# Nanobody mutations against an Aminicenantes L,D-TPase domain protein

The starting design was a 121-residue nanobody (VHH), modelled with its CDR2, CDR3 and part of its framework against strands, loops and a helix of the target, an L,D-TPase catalytic domain-containing protein from unclassified Candidatus Aminicenantes. All structures and binding effects described here were computed, and none was measured at the bench.

Target sequence: MADSKKRGGTALIVSKLERRLAVYKNGNLFRTYDIGLGFNGLADKRYAGDNATPEGRYAIVRKIPSSLYHKALLINYPNDEDRRWFARERAKGNIPRSVGIGGDIEIHGGGQDSLTRGCVSLDNDKMDELYALVTVGTPVTIIGTMELENYVLKTIKDD

Starting nanobody: DVQLQESGGGSVQAGGSLTLSCTASGLISSDYSMGWYRQAPGKERELIATITSDGIPRYKDSVQGRFIITRDNTGDNTKSTVTLQMNRLKPEDTAVYYCNTLNYRTGEETWGQGTRVTVSS

Folding the sequences together gives this model.
């Protein structure tokens, strides 16, 4: 939200609690979509194969017009914060050596009820709309435990 | 720079099998997805299989159950080899097959030179 206001552009907020993706333009709510999450999606993603949808501040790094699930938007999970967390937990012995941090987290079509391993899924017609609204570099914030409205209000106060 | 070396391919009768191989080097394996695209004459290049840095595969419906993608990361996270086992091949599978890497951090892609697969009836 704050990023879209400062740059005059588009920003995405994914609320895992509410299972919604909100599109903000110039700091104003423009659209919302119902979404699916990974099988273990309410947990924050910690490693490959945990089926969780990650939480944090990301950006779209690739738009994929003909993906296995209609269209897809690749986000840059893992980000630096994810990598630092993973390194600390591995050093403590809390993560098996055979398990990687994961990657390939997308926002994609294929239906909001699709089984995912941590991706965010939309119905195809909604994915077409979203795909046209965003560019590479569009910020994507994924929040887990805070309601979307409260997160937005907190962000406005901090500006 | 990521460098790709592809091998395999060739001609086979319908119902036969072929294995394609692709080795990526000059990368940090954990940062990359790898996969295979194919392009039949006169058609758009299509993604048919991907595999995450941790070995989790995904397939296009048209190859699900017939093709198996696997990945082996070596060289202390600096080299990855993916293998596409293609079984029960059909004439419709005739295409040039391209290995691909996709950087999770940047979205940067690297493409192989292409490997011809011909399936005769």
């Amino acid at each position: 939200m704050a990023d879209s206001k400062k740059r005059g552009g588009t920003a995405l907020i994914v609320s895992k609690l509410e299972r919604r993706l909100a599109v903000y333009k110039n700091g104003n709510l423009f659209r919302t979509y119902d979404i699916g999450l990974g099988f273990n999606g309410l947990a924050d993603k910690r490693y490959a194969g945990d089926n969780a949808t990650p939480e944090g501040r990301y950006a779209i790094v690739r738009k994929i017009p003909s993906s296995l699930y209609h269209k897809a938007l690749l986000i840059n999970y893992p980000n630096d914060e994810d990598r630092r967390w993973f390194a600390r937990e591995r050093a403590k012995g809390n993560i098996p050596r055979s398990v990687g941090i994961g990657g390939d987290i997308e926002i994609h079509g294929g239906g909001q009820d699709s089984l995912t391993r941590g991706c965010v899924s939309l119905d195809n017609d909604k994915m077409d709309e979203l795909y046209a609204l965003v560019t590479v570099g569009t910020p994507v914030t994924i929040i887990g435990t805070m309601e979307l409205e409260n997160y937005v209000l907190k962000t406005i106060k901090d500006d | 720079d990521v460098q790709l070396q592809e091998s395999g391919g060739g001609s086979v009768q319908a119902g036969g099998s072929l294995t394609l191989s692709c080795t990526a080097s000059g990368l940090i394996s954990s940062d990359y997805s790898m996969g295979w695209y194919r392009q039949a004459p006169g058609k758009e290049r299509e993604l048919i299989a991907t595999i995450t840095s941790d070995g989790i595969p995904r397939y296009k419906d048209s190859v699900q159950g017939r093709f198996i993608i696997t990945r082996d990361n070596t060289g202390d996270n600096t080299k990855s080899t993916v293998t596409l086992q293609m079984n029960r091949l059909k004439p419709e599978d005739t295409a040039v097959y391209y290995c691909n890497t996709l950087n999770y951090r940047t979205g940067e892609e690297t493409w192989g030179q292409g490997t011809r697969v011909t399936v005769s009836s």

Residues were numbered sequentially along each chain, without an antibody numbering scheme. In the binder's framework, L47 and K60 rested on target L68. In CDR2, D54 lay against the target loop residues A48 and G100, while R58 formed salt bridges with target D104 and E106. In CDR3, L102 covered target R62 and L74, and Y104 lay on target G103 and D104. Binder E109 paired with target R62, and binder R105 paired with target D80, close to the like-charged R83 of the same helix.

## D54Q+L102A

Binder D54 touched target A48 and G100 and hydrogen-bonded to the backbone of G102, while binder L102 sat on the target strand residues R62 and L74. The double mutant ranked far worse than the starting design, which remained the current lead. It could not be placed reliably on the target. Losing the leucine's nonpolar bulk or the aspartate's charge might each have contributed.

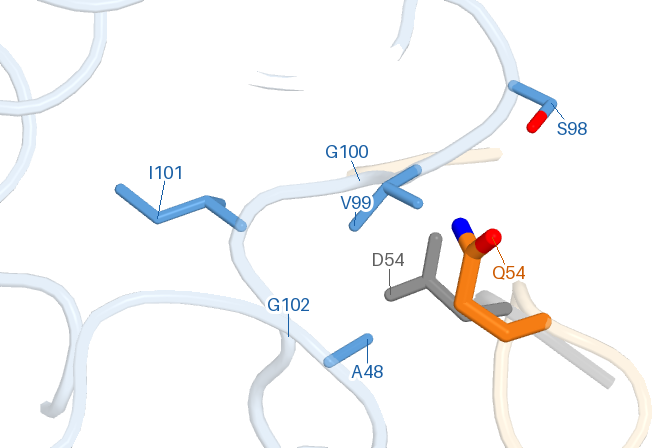
D54Q is shown near target A48, G100 and G102, with the old side chain gray, the new one orange and target residues blue. Dashes in these pictures mark polar contacts in a single prediction; some don't hold up in repeat predictions, and the text doesn't count them.

## E109R

E109, in the binder's CDR3, lay against target R62 and formed a salt bridge with it. Reversing its charge was predicted to destabilize the complex greatly, and the mutation was dropped. No dependable binding mode emerged, probably because an attraction to R62 had become a repulsion.

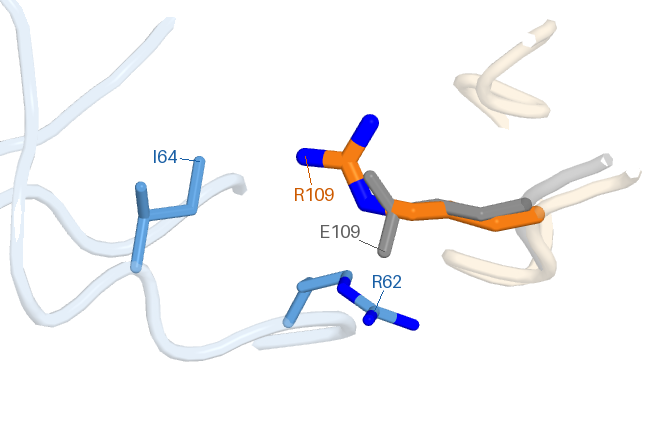
E109R is shown with target R62 and I64.

## T50K+Y104F

Binder T50, in CDR2, only grazed target L68, and binder Y104, in CDR3, lay on target G103 and D104. This mutant ranked better and became the current lead.

K50 ran along target L68 and formed salt bridges with D104 and E106, while F104 extended the ring's contacts to target L74, P78 and G102. Lysine plausibly suited the acidic pair, and a ring without a hydroxyl the nonpolar patch, but neither mutation was tested alone. Meanwhile binder D54 lost its packing on target G100 and its bond to G102, and binder R58 gave up its bridge to target D104 and now lay near the positive R117.

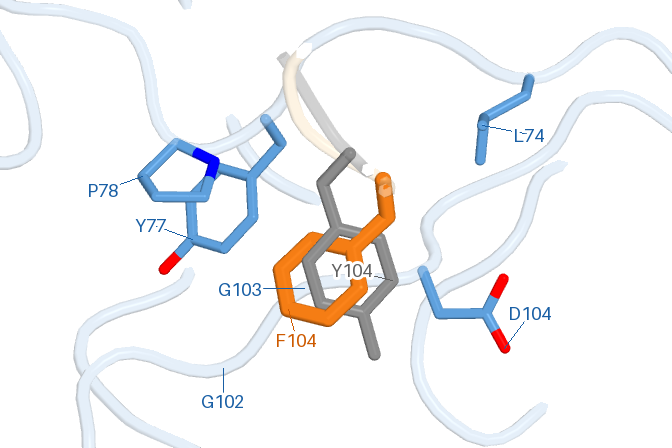
Y104F is shown among target L74, P78, G102, G103 and D104.

## Y59T

Y59, in the binder's CDR2, made only glancing contact with target L68. The mutant ranked level with the current lead and was not kept. Threonine brushed L68 just as lightly, suggesting that the ring had contributed little to the interface.

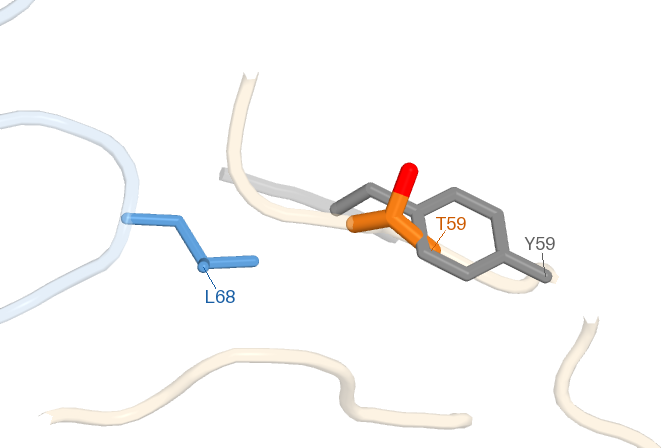
Y59T is shown beside target L68.

## F104A

Binder F104 spread over target L74, P78 and the loop from G102 to D104. The alanine mutant was far inferior by the score, so phenylalanine stayed. A104 made only faint contacts with target L74 through Y77 and with D104. A methyl group was apparently too small to cover the surface that the ring had buried.

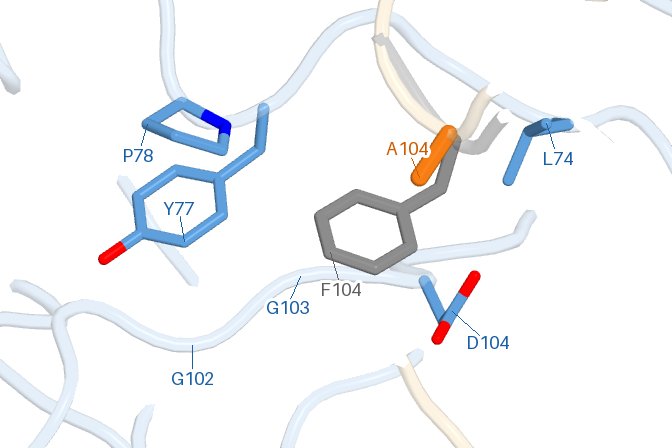
F104A is shown with target L74, Y77, P78 and G102 to D104.

## F104L

The same CDR3 ring, lying between target L74, P78 and the glycine-rich loop, was replaced by leucine. This mutant ranked worse and was set aside. L104 still reached target L74, G103 and D104, but no longer P78 or G102. Nonpolar bulk seemed to do part of the job, though a branched side chain probably fitted exposed glycine backbone less well than a flat ring.

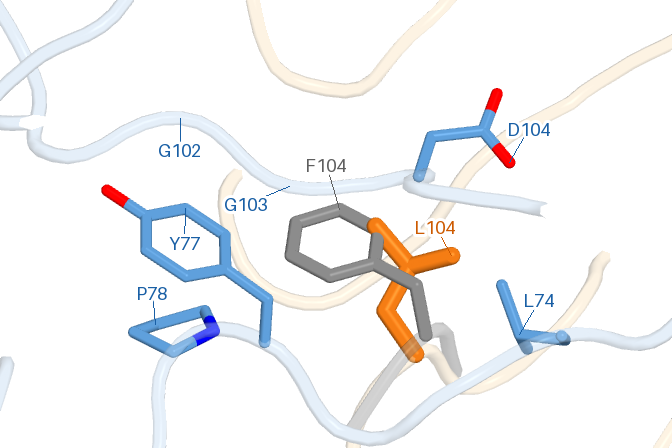
F104L is shown against target L74, P78 and G102 to D104.

## D54G+F104R

In the current lead, binder D54 only skimmed target A48 and G102, whereas binder F104 covered the patch around target L74 and G103. Together the mutations were predicted to destabilize the complex severely, and neither was kept. The nanobody had no trustworthy placement. A charge on a largely nonpolar patch was one possible cause, and a CDR2 loosened by glycine another.

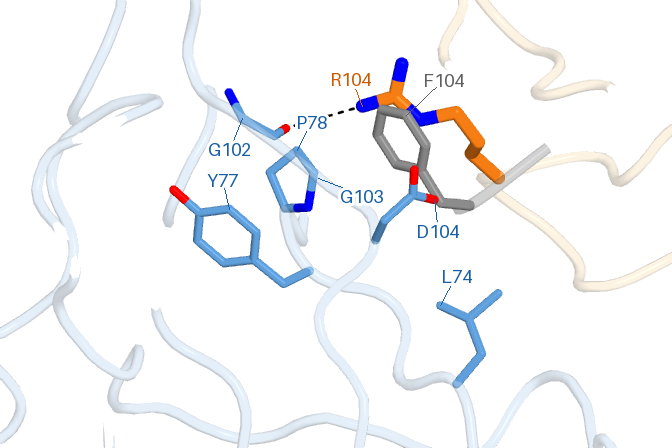
F104R is shown near target L74, P78, G103 and D104.

## S33R

S33, in the binder's CDR1, scarcely reached target D104. The arginine mutant was superior by the score and became the current lead, with T50K+Y104F retained. R33 lay against target D104 and formed salt bridges with both D104 and E106. Its length likely let it join binder K50 at an acidic pair that had room for a second positive partner.

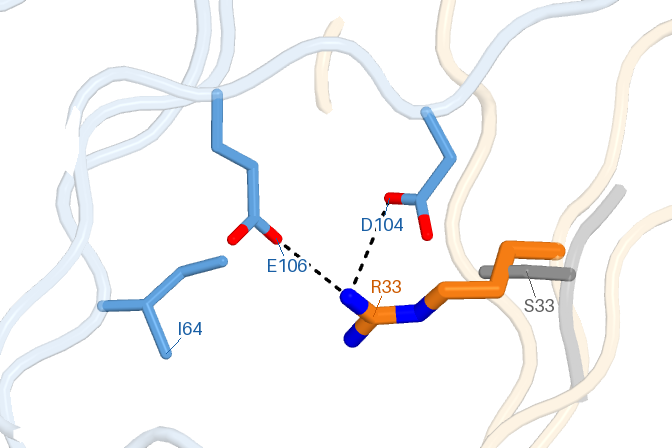
S33R is shown with target I64, D104 and E106.

## K50R+L102M

Binder K50 touched target L68 and bridged D104 and E106, and binder L102 rested on target R62 and L74. The mutant ranked far worse and was discarded.

R50 kept target L68 and E106 but lost the bridge to D104, while M102 kept the leucine's contacts and added target I64. Binder R58 traded its packing on target R117 for a hydrogen bond to Y69, and binder L47 came off target S67. The lost bridge may have mattered, but these modest shifts did not clearly explain so large a drop or single out either mutation.

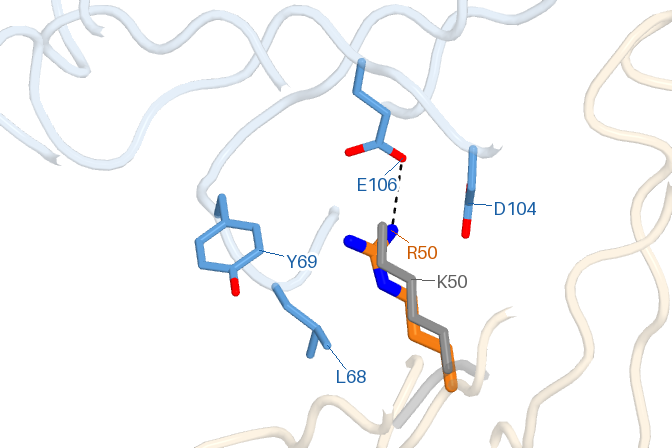
K50R is shown among target L68, Y69, D104 and E106.

## D54A

At this stage binder D54, in CDR2, rested on target A48. Alanine was inferior by the score, and aspartate was retained. A54 hardly reached A48, although binder T52 gained contact with target D104. The shorter, uncharged side chain may have supported this edge of the interface less well.

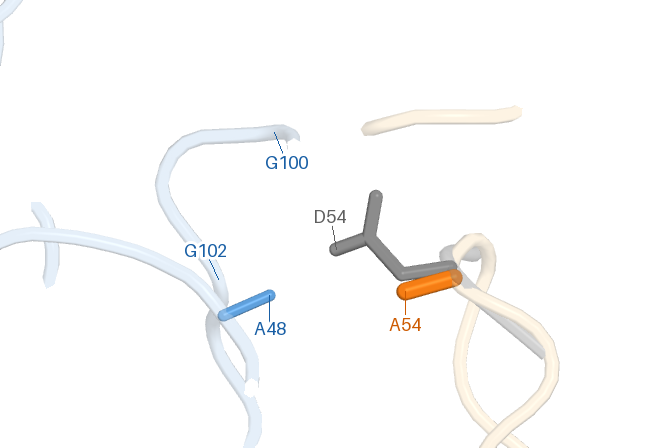
D54A is shown beside target A48, G100 and G102.

## G107N

G107, in the binder's CDR3, hydrogen-bonded through its backbone to target R62. Asparagine was predicted to destabilize the complex and was not carried forward.

N107 kept that bond, added another to R62, and both touched target V61 and bonded to its backbone. Elsewhere binder T52, I56 and R58 gained contacts, while binder L47 and D54 lost theirs with target S67 and A48. The contacts did not explain the result, though the loop may have needed a backbone shape that glycine adopts more easily.

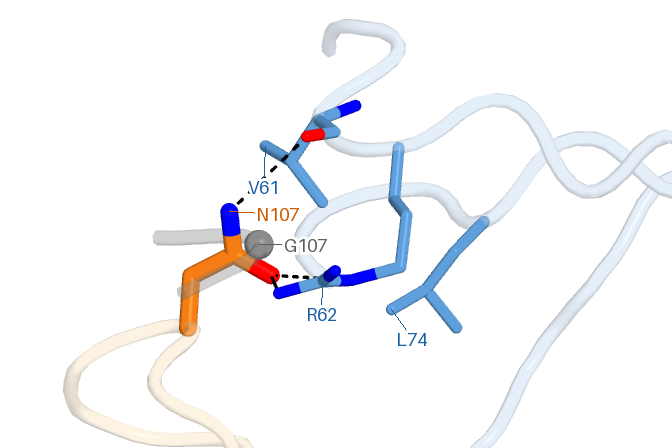
G107N is shown with target V61, R62 and L74.

## L102R

Binder L102 sat in CDR3 against target R62 and L74. With arginine there, the design ranked far worse, and the current lead stood. No credible arrangement of the complex was found. A positive charge beside R62 and against the nonpolar L74 was the likely problem.

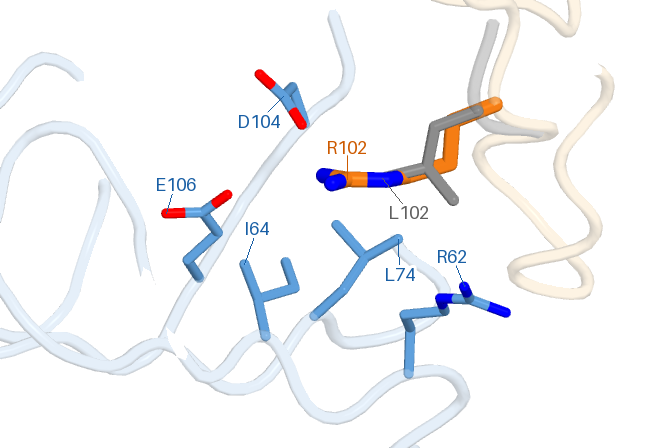
L102R is shown among target R62, I64, L74, D104 and E106.

## D54N+F104H

Binder D54 touched target A48, and binder F104 now lay on target L74, G103 and D104. The double mutant was inferior by the score and was dropped. N54 held on to A48, while H104 kept L74 and G103 but lost target D104. The smaller, more polar ring may have covered the patch less well, although removing the charge at binder position 54 could also have counted.

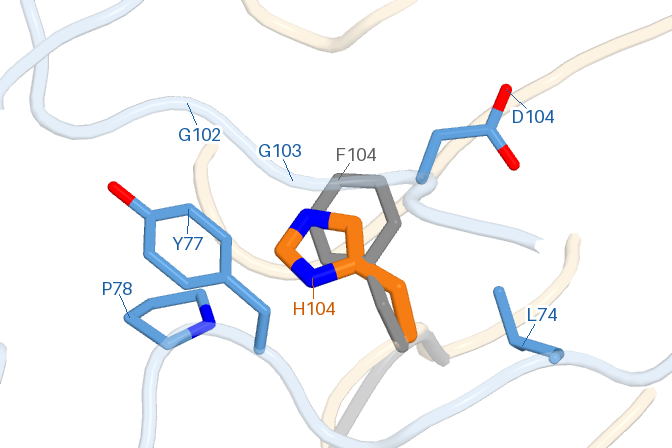
F104H is shown against target L74, G103 and D104.

## R58L

Binder R58, in CDR2, leaned on target R117 despite their like charges. The leucine mutant ranked about the same and was not adopted. L58 merely brushed target L68, Y69 and R117, and binder I56 came into contact with R117. Relief of repulsion may have offset the lost packing.

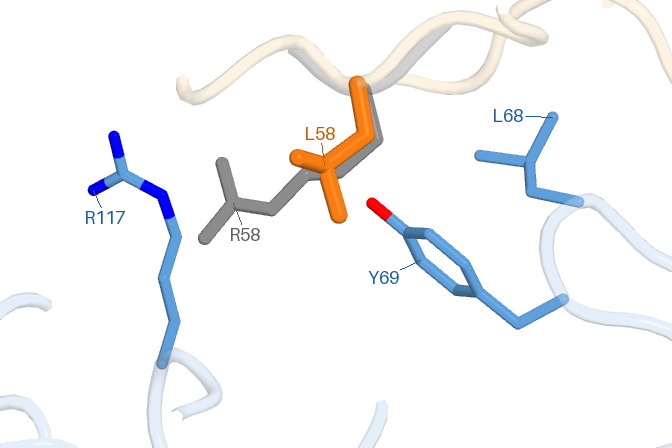
R58L is shown near target L68, Y69 and R117.

## F104W

Binder F104, on target L74, G103 and D104, was changed to tryptophan. The mutation was predicted to stabilize the complex, and this mutant became the current lead.

W104 kept those contacts and added target G102. Binder D54 gained a hydrogen bond to the backbone of target G100, while binder L47 lost contact with target S67. The broad indole probably covered the glycine-rich loop more fully, in keeping with the poorer results for leucine and especially alanine.

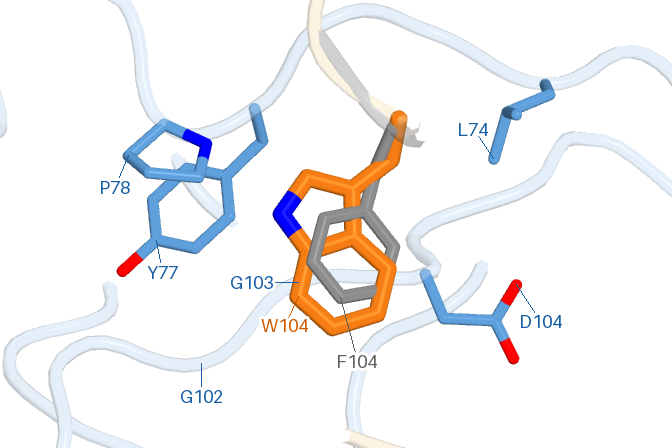
F104W is shown with target L74, P78 and G102 to D104.

## T106Y

Binder T106, in CDR3, had only marginal contact with target V61. The mutant was comparable by the score, and threonine stayed. Tyrosine engaged V61 no more closely, so its extra bulk presumably lay outside the interface.

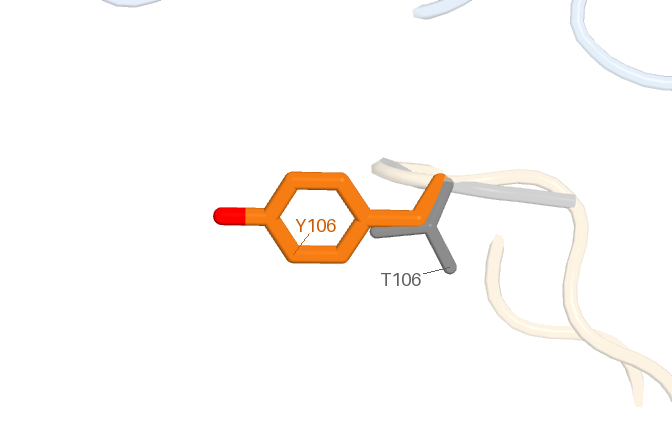
T106Y is shown with no target residue close enough to be drawn.

## D31N

Binder D31, in CDR1, formed a salt bridge with R83 on the target helix. Asparagine left the predicted stability about unchanged and was not kept. N31 had no lasting target contact, and binder G107 lost its backbone bond to target R62. Both interactions therefore appeared to contribute little, as is often true of polar contacts that compete with water.

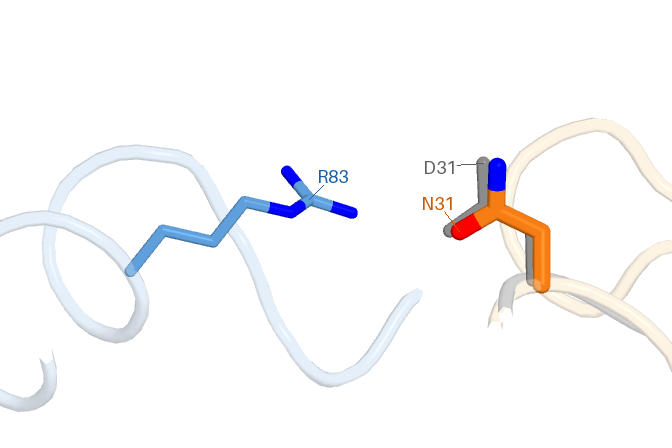
D31N is shown beside target R83.

## S33R+T50K+Y104W

The best design overall carried S33R+T50K+Y104W, with the tryptophan reached by way of phenylalanine. It ranked far better than the starting design, and its interface was predicted with confidence.

Final nanobody: DVQLQESGGGSVQAGGSLTLSCTASGLISSDYRMGWYRQAPGKERELIAKITSDGIPRYKDSVQGRFIITRDNTGDNTKSTVTLQMNRLKPEDTAVYYCNTLNWRTGEETWGQGTRVTVSS

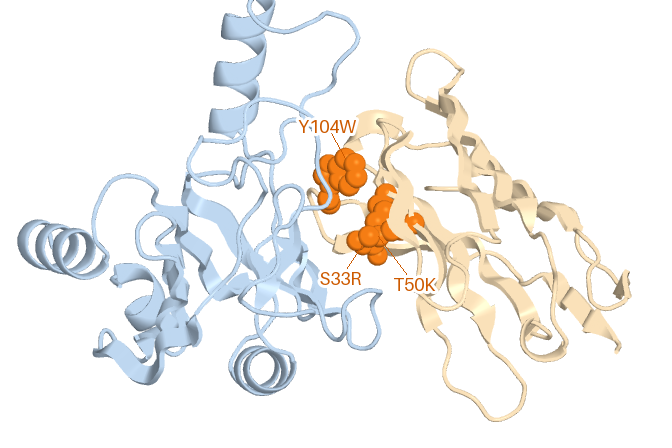
The whole final complex is shown with the target pale blue, the binder pale orange and the side chains changed by S33R+T50K+Y104W as orange spheres.

## What the predictions favored for this target

The predictions favored long, positive side chains facing target D104 and E106, supplied by binder R33 and K50. The evidence was direct for R33, whereas K50 was only ever changed alongside another residue. At binder position 104 they favored a large, flat aromatic ring over target L74 and G102 to D104, with tryptophan the best of those tried. Around target R62 they favored keeping the nonpolar L102, the acidic E109 and the glycine at 107 of the binder. Aspartate at binder position 54 was also preferred, at least over alanine.

The changes to avoid were positive charges at binder positions 102 and 109, small or aliphatic side chains at 104, and possibly polar ones there too, though those were tested only in pairs. The substitutions tried at binder positions 31, 58, 59 and 106 made little difference. Added contacts alone did not ensure better predicted binding, and the gains came where charge or shape matched the target's acidic pair and the flat patch beside it.